Biochemist: The target is an RNA polymerase sigma subunit from Bacillales.

Its sequence is MNNDKEDQPSLDLKLAVEKVQSGDISAFPMIIRHLQKNILLYCYYLLEDQAEAEDAAQDIFIKCLRRIQDYVPTASFSAWVYKIAHNHCIDLIKKRNRMRQMLSQYRRERAEEDKGNKYTDQIIQLLEKLNTEEKRILLLRALEEYSFDEIGAIMDLKPATVRKKYERIRKKIVKREVQGGRQYEHSLRG

The starting minibinder, 83 residues long, is SMTPEEKKARRAAIRAELKRLTYEAFDTKMDKSLSKEEKKKKLDEVDEEFNKVLEEILAEDDPDYDDVLLLAAVFAPIIKLAR

Predicted starting complex, target first:
């Protein structure tokens, strides 16, 4: 089994999924290797706790293995895993928000590390205007470059709704004057 | 001056660099074989490189760079959390 395949990850992933669905569970570690880093990063971004993110990622892959027979390749397998991760992280974020109100000193030691990062800190403050749903849309776009159709399938939203939310987020982050007409930029149509 | 195709290629390169730096910060944070001092040194280097990319993005007055600015904004918290 190849250990590291950066060039053709989607093909290797597809073959591993088919093997596990046919009963060859020994192919499941390949699935984990392909997806673990980005799933863990997704969890870490949303939960902001390394141990909680590691636990969440483990739970997500256990769920994937248990439910892998439910996967139908009408969407990519990675998108199917992110749907499980999305639902799992919603539950953890709700639980964490209640615990966070009781444990308000959760992040105090990070306040000492803002030297030399002025642009980074300014950009992070822009994200404080965004709710959890908006952050998830951005993160899926950034990590996986999912289309609005794929994000919609992951988050149970219509693609048009995802597009509208994404454009609203862009306006919040990057303030631009609206040019004449209703649509502002379509750089791909230039 | 750059052609539209050259600008598009530069934006793609910026996306790749932002992603690479973000994964490097994350991998450094998660690497249990590194000492605190080794992590700090690597993360300081990542922070410096990330800031240089941000300066390039912010220096551009081209609206087509808004998407790479948004990407940098999404990735910046990951870099900060790694510290």
């Amino acid at each position: 089994m190849n250990n590291d395949k950066e060039d053709q990850p989607s093909l290797d992933l597809k073959l591993a999924v088919e093997k596990v669905q046919s009963g060859d569970i020994s192919a499941f570690p390949m699935i984990i290797r392909h997806l673990q880093k980005n799933i863990l990063l997704y969890c870490y971004y949303l939960l902001e706790d390394q141990a909680e993110a590691e636990d969440a990622a483990q739970d997500i892959f256990i769920k994937c293995l248990r439910r892998i027979q439910d996967y139908v390749p009408t969407a990519s397998f990675s998108a199917w895993v992110y749907k499980i991760a999305h639902n799992h992280c919603i539950d953890l974020i709700k639980k964490r928000n209640r615990m966070r109100q009781m444990l308000s000193q959760y992040r105090r030691e990070r306040a000492e590390e803002d030297k030399g990062n002025k642009y980074t800190d300014q950009i992070i403050q822009l994200l404080e205007k965004l709710n959890t749903e908006e952050k998830r849309i951005l993160l899926l776009r950034a990590l996986e470059e999912y289309s609005f159709d794929e994000i919609g399938a992951i988050m149970d939203l219509k693609p048009a709704t995802v597009r509208k939310k994404y454009e609203r987020i862009r306006k919040k982050i990057v303030k631009r004057e609206v040019q004449g007409g209703r649509q502002y930029e379509h750089s791909l149509r230039g | 001056s750059m052609t539209p195709e050259e600008k598009k290629a530069r934006r793609a390169a910026i996306r790749a660099e932002l992603k690479r730096l973000t994964y490097e910060a994350f991998d450094t944070k998660m690497d249990k074989s590194l000492s605190k001092e080794e992590k700090k040194k690597k993360l300081d280097e990542v922070d410096e490189e990330f800031n240089k990319v941000l300066e390039e993005i912010l220096a551009e007055d081209d609206p087509d760079y808004d998407d790479v600015l948004l990407l940098a904004a999404v990735f910046a918290p990951i870099i900060k959390l790694a510290r």

Where does it sit?

Structural biologist: On a mostly helical site. Binder helix 1 lies against target K37, L41 and Y44, helix 2 meets target Y119 and I123, and helix 3 spans a surface including target Y45, L138 and R170. All structures and binding outcomes here are computed predictions, not measurements.

Biochemist: In the first trial, should L58Y be considered a downgrade?

Structural biologist: No, a predicted upgrade, and it becomes the baseline on which we build. Both leucine and tyrosine rest against target Y119 from helix 2. The partner is unchanged, but an aromatic ring may offer it a broader surface.

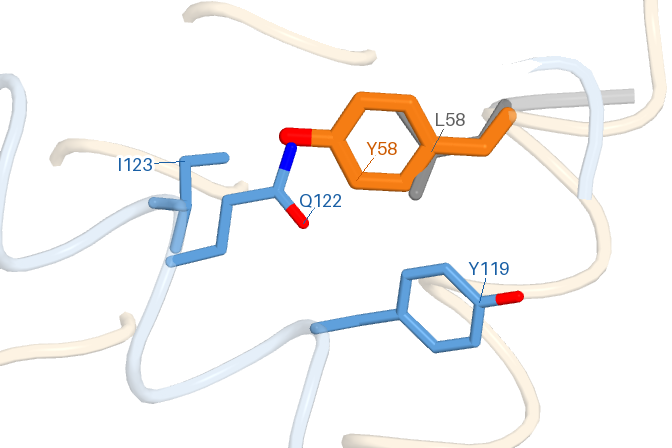
L58Y beside target Y119, Q122 and I123, with the old side chain gray, the new one orange and target residues blue. Dashes in these pictures mark polar contacts in a single prediction; the text goes by what most predictions agree on, which may be fewer bonds.

Biochemist: Does P77L+R83E strengthen or weaken the complex?

Structural biologist: It strengthens the modelled complex, and both substitutions are kept. In helix 3, leucine retains proline's contacts with target Y45 and L127 and trades I124 for K135. Binder R83 sits near the similarly charged target K115, whereas glutamate has no lasting partner. Relieved repulsion or better helix geometry could contribute, but the trial doesn't separate them.

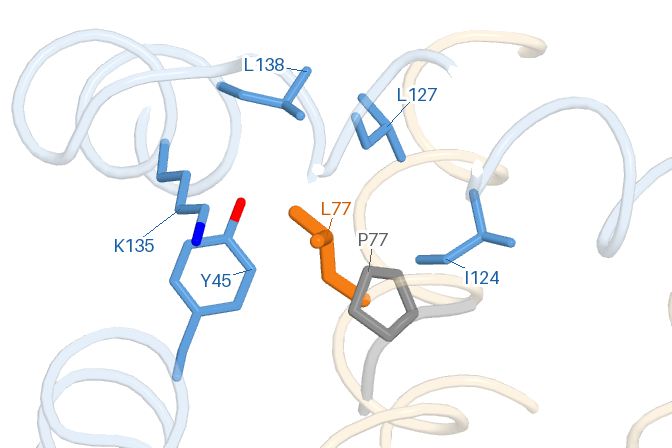
P77L among target Y45, I124, L127 and K135.

Biochemist: Does D66A help or hurt?

Structural biologist: Neither, by prediction, so the baseline stands. This helix 3 aspartate forms salt bridges with target R170 and R176 and touches V174, while alanine only grazes R170 and V174. Those bridges seem dispensable, or are offset by new polar contacts elsewhere.

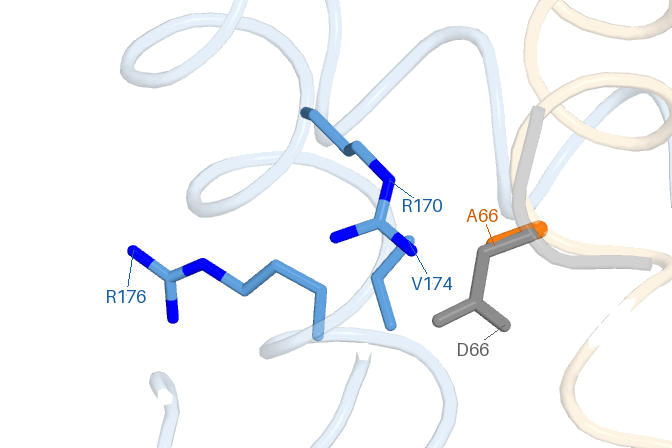
D66A near target R170, V174 and R176.

Biochemist: Tell me if L77F+L81M compromises binding.

Structural biologist: No, predicted binding is intact, though no better, so neither is kept. Phenylalanine still meets target Y45 and L127, exchanging K135 for E48. In the binder's tail, methionine touches target Y44 and E48 just as leucine does. Similar hydrophobic coverage may explain the tie.

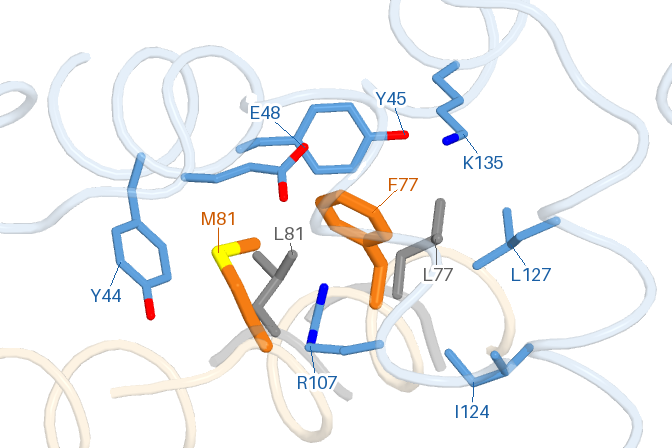
L77F+L81M with target Y44, Y45, E48 and L127.

Biochemist: Is F26V+Y58L a downgrade from the baseline?

Structural biologist: Yes, a large predicted downgrade. Binder F26 in helix 1 spans target K37, L40, L41 and Y44, and the smaller valine reaches only the last two. Y58L still touches target Y119 but undoes the earlier gain, so both substitutions may share the cost.

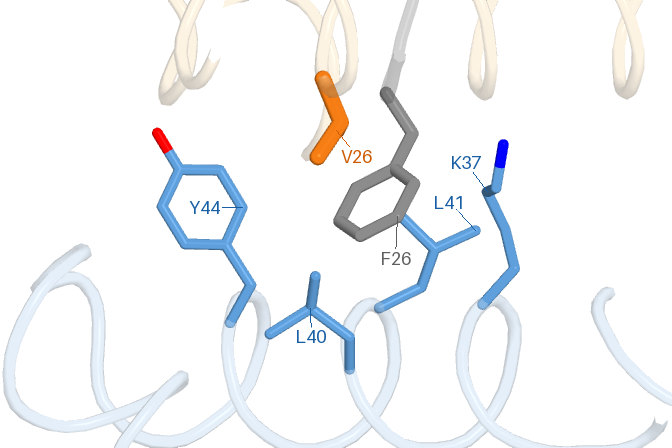
F26V facing target K37, L40, L41 and Y44.

Biochemist: Does L77A+K80V make the complex stronger or weaker?

Structural biologist: Stronger in the prediction, and this is the new baseline. Alanine keeps target Y45 but gives up L127 and K135. One helical turn along, lysine touches only target I124, while valine also reaches L103 and Y106. That hydrophobic patch plausibly suits valine better, although neither substitution is tested alone.

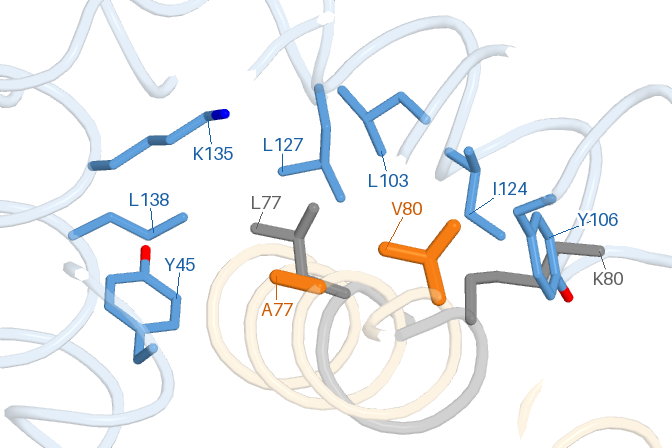
L77A+K80V with target Y45, L103, Y106, I124 and L127.

Biochemist: Does I79L+A82Y help or hurt?

Structural biologist: Neither, as modelled, and the baseline stays. Binder position 79 only skims the target with either side chain. In the tail, alanine's backbone hydrogen bond to target Y44 gives way to a tyrosine contact with M102, perhaps an even trade.

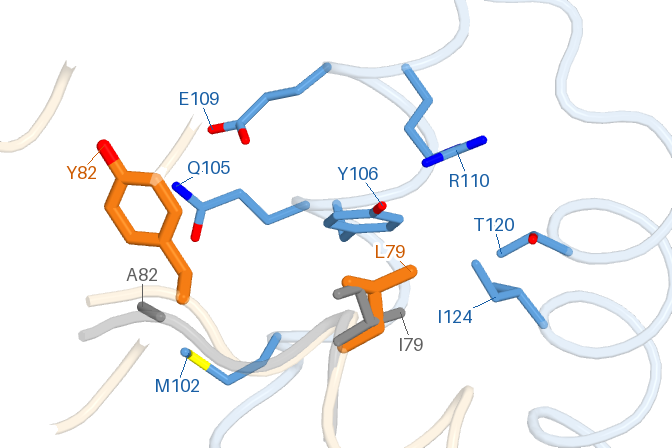
I79L+A82Y near target M102, Y106, R110 and T120.

Biochemist: Does E55K compromise binding?

Structural biologist: No, binding is expected to be about the same, so glutamate stays. It lies against target Y119 from helix 2, while lysine hardly reaches that ring. Neither this contact nor its charge appears decisive.

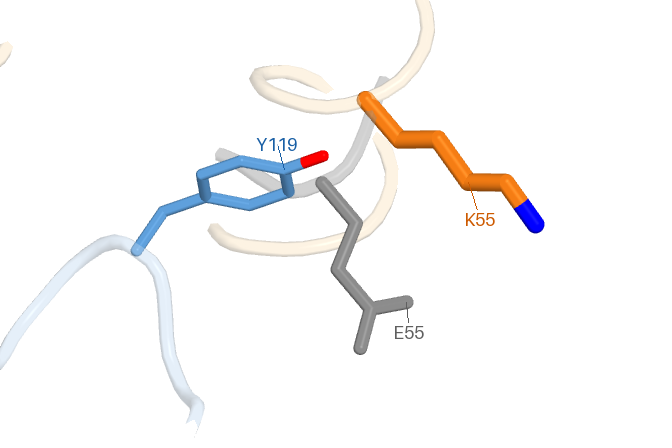
E55K beside target Y119.

Biochemist: Should V80L+E83R count as a downgrade?

Structural biologist: Yes, a predicted downgrade. Leucine keeps target Y106 and I124 but exchanges L103 for R107 and R110, possibly a poorer match for a nonpolar side chain. At the binder's end, glutamate brushes target Y44 and Q50, and arginine finds no stable partner. Helix 1 also loses contacts with target A142 and L143, so the cause is hard to assign.

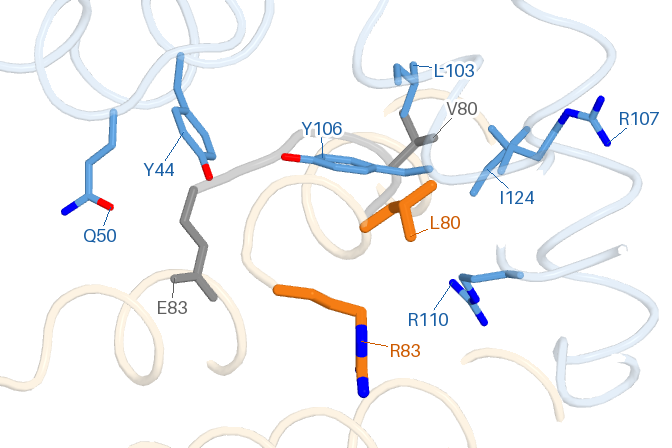
V80L+E83R with target Y44, L103, Y106, R107 and R110.

Biochemist: Does D66N+D67Q strengthen or weaken the complex?

Structural biologist: It weakens the computed complex. Binder D66 and D67 form salt bridges with target R176 and R170 respectively, and the neutral amides make only glancing contacts. Since D66A is tolerated, I infer that D67 matters more, or that this basic patch needs at least one acidic partner.

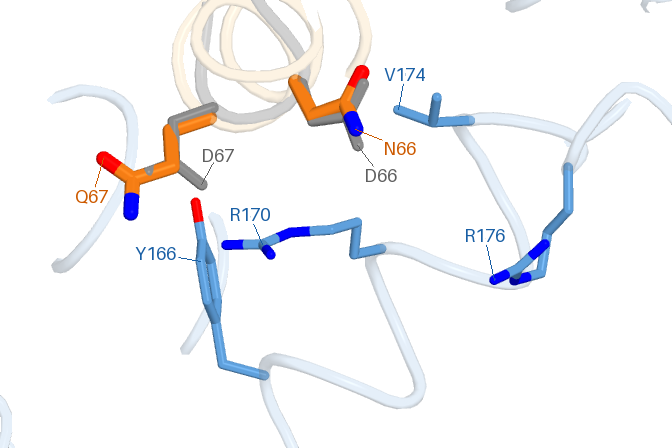
D66N+D67Q near target Y166, R170, V174 and R176.

Biochemist: Does F26W help or hurt?

Structural biologist: It hurts predicted binding badly. Tryptophan keeps target L40, L41 and Y44 but loses K37, and nearby binder T22 and Y23 lose their hold on target L143. The larger ring may disturb how helix 1 sits. Alongside the valine trial, that suggests a site sized for phenylalanine.

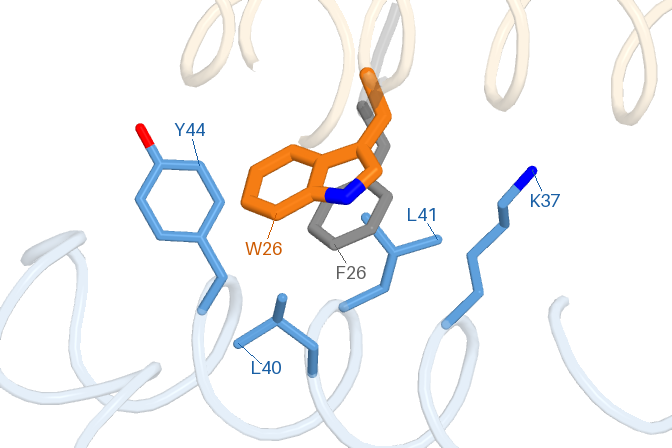
F26W facing target K37, L40, L41 and Y44.

Biochemist: Tell me whether L71R compromises binding.

Structural biologist: Yes, predicted binding suffers. Leucine in helix 3 nestles against target A142 and L143. Arginine keeps A142 and gains a salt bridge to target E145 and a hydrogen bond to the R141 backbone, but it leaves L143 and approaches R141's positive charge. The binder also shifts, so the new polar bonds apparently don't repay the lost hydrophobic fit.

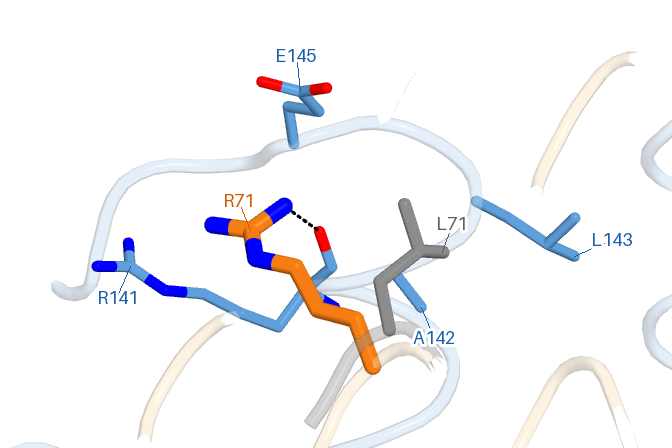
L71R among target R141, A142, L143 and E145.

Biochemist: Would D27Y+L81I be a downgrade?

Structural biologist: No, essentially a lateral move in the prediction, and it isn't kept. In helix 1, tyrosine leans against target K37 where aspartate forms a salt bridge, so packing may stand in for charge pairing. Isoleucine preserves leucine's contacts with target Y44 and E48.

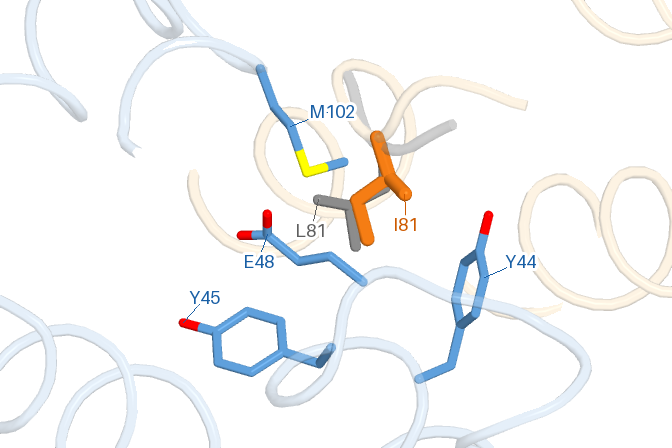
L81I beside target Y44, Y45, E48 and M102.

Biochemist: Does K29R+A73L strengthen or weaken the complex?

Structural biologist: It greatly weakens the modelled complex. Binder position 29 in helix 1 meets target Y44 either way. In helix 3, alanine touches target I173, and leucine adds I123, L126, L127 and L138, yet binder D47 and F50 lose target T120. The extra bulk may wedge helix 2 away, though this pair can't establish that.

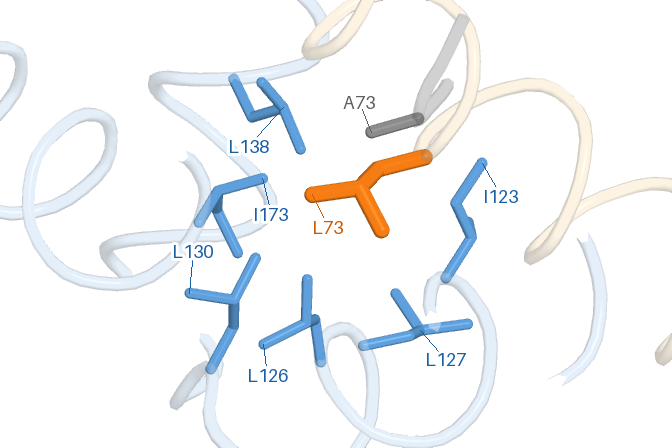
A73L among target I123, L126, L127, L138 and I173.

Biochemist: Does P63A+E83V help or hurt?

Structural biologist: It is predicted to hurt. Early in helix 3, proline grazes target R176 and alanine grazes R182 instead. Valine loses the terminal glutamate's faint contacts with target Y44 and Q50. These marginal contacts don't explain the result.

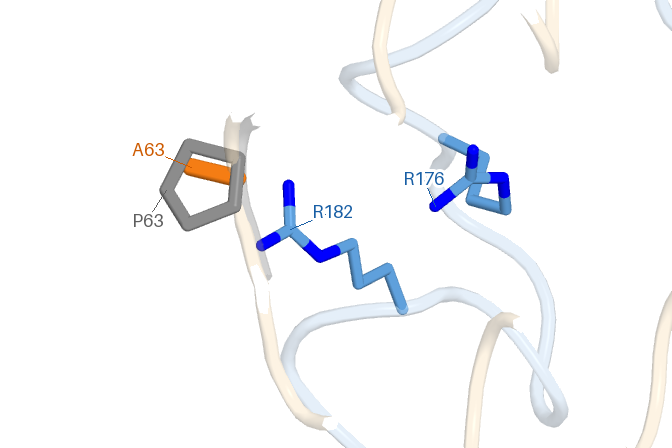
P63A near target R176 and R182.

Biochemist: Which design comes out best overall?

Structural biologist: The baseline reached with L77A+K80V, which is predicted to be far better than the start and has a confidently modelled interface. Relative to the start, it carries L58Y+P77A+K80V+R83E.

Its sequence is SMTPEEKKARRAAIRAELKRLTYEAFDTKMDKSLSKEEKKKKLDEVDEEFNKVLEEIYAEDDPDYDDVLLLAAVFAAIIVLAE

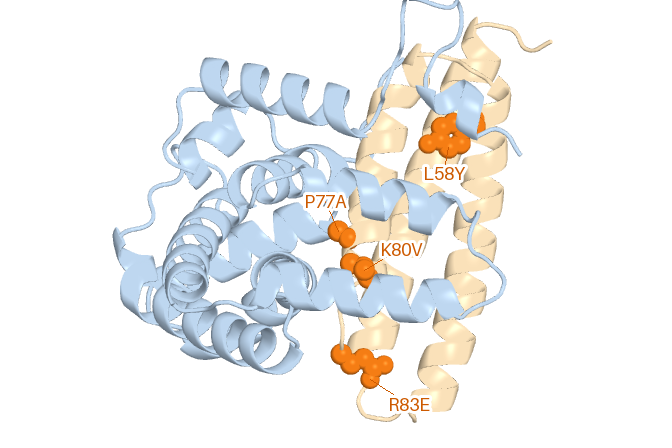
The whole final complex, with the target pale blue, the binder pale orange and side chains that differ from the start as orange spheres.

Biochemist: What does this target want from a binder?

Structural biologist: The predictions favor hydrophobic side chains of matching size: binder F26 against target L40, L41 and Y44, binder Y58 against target Y119, and binder L71 against target A142 and L143. Paired trials also point to compact residues in helix 3, namely A73, A77 and V80. Binder Y23, L70, V74 and I78 fill out the interface but are untested.

For charge, they favor an acid at binder 66 or 67 facing the target's arginines, and possibly glutamate at 83. Binder positions 27, 55, 79, 81 and 82 tolerate the substitutions tried. They disfavor resizing F26, putting arginine at 71, neutralizing both aspartates and probably enlarging A73, even though a bigger side chain there touches more of the target.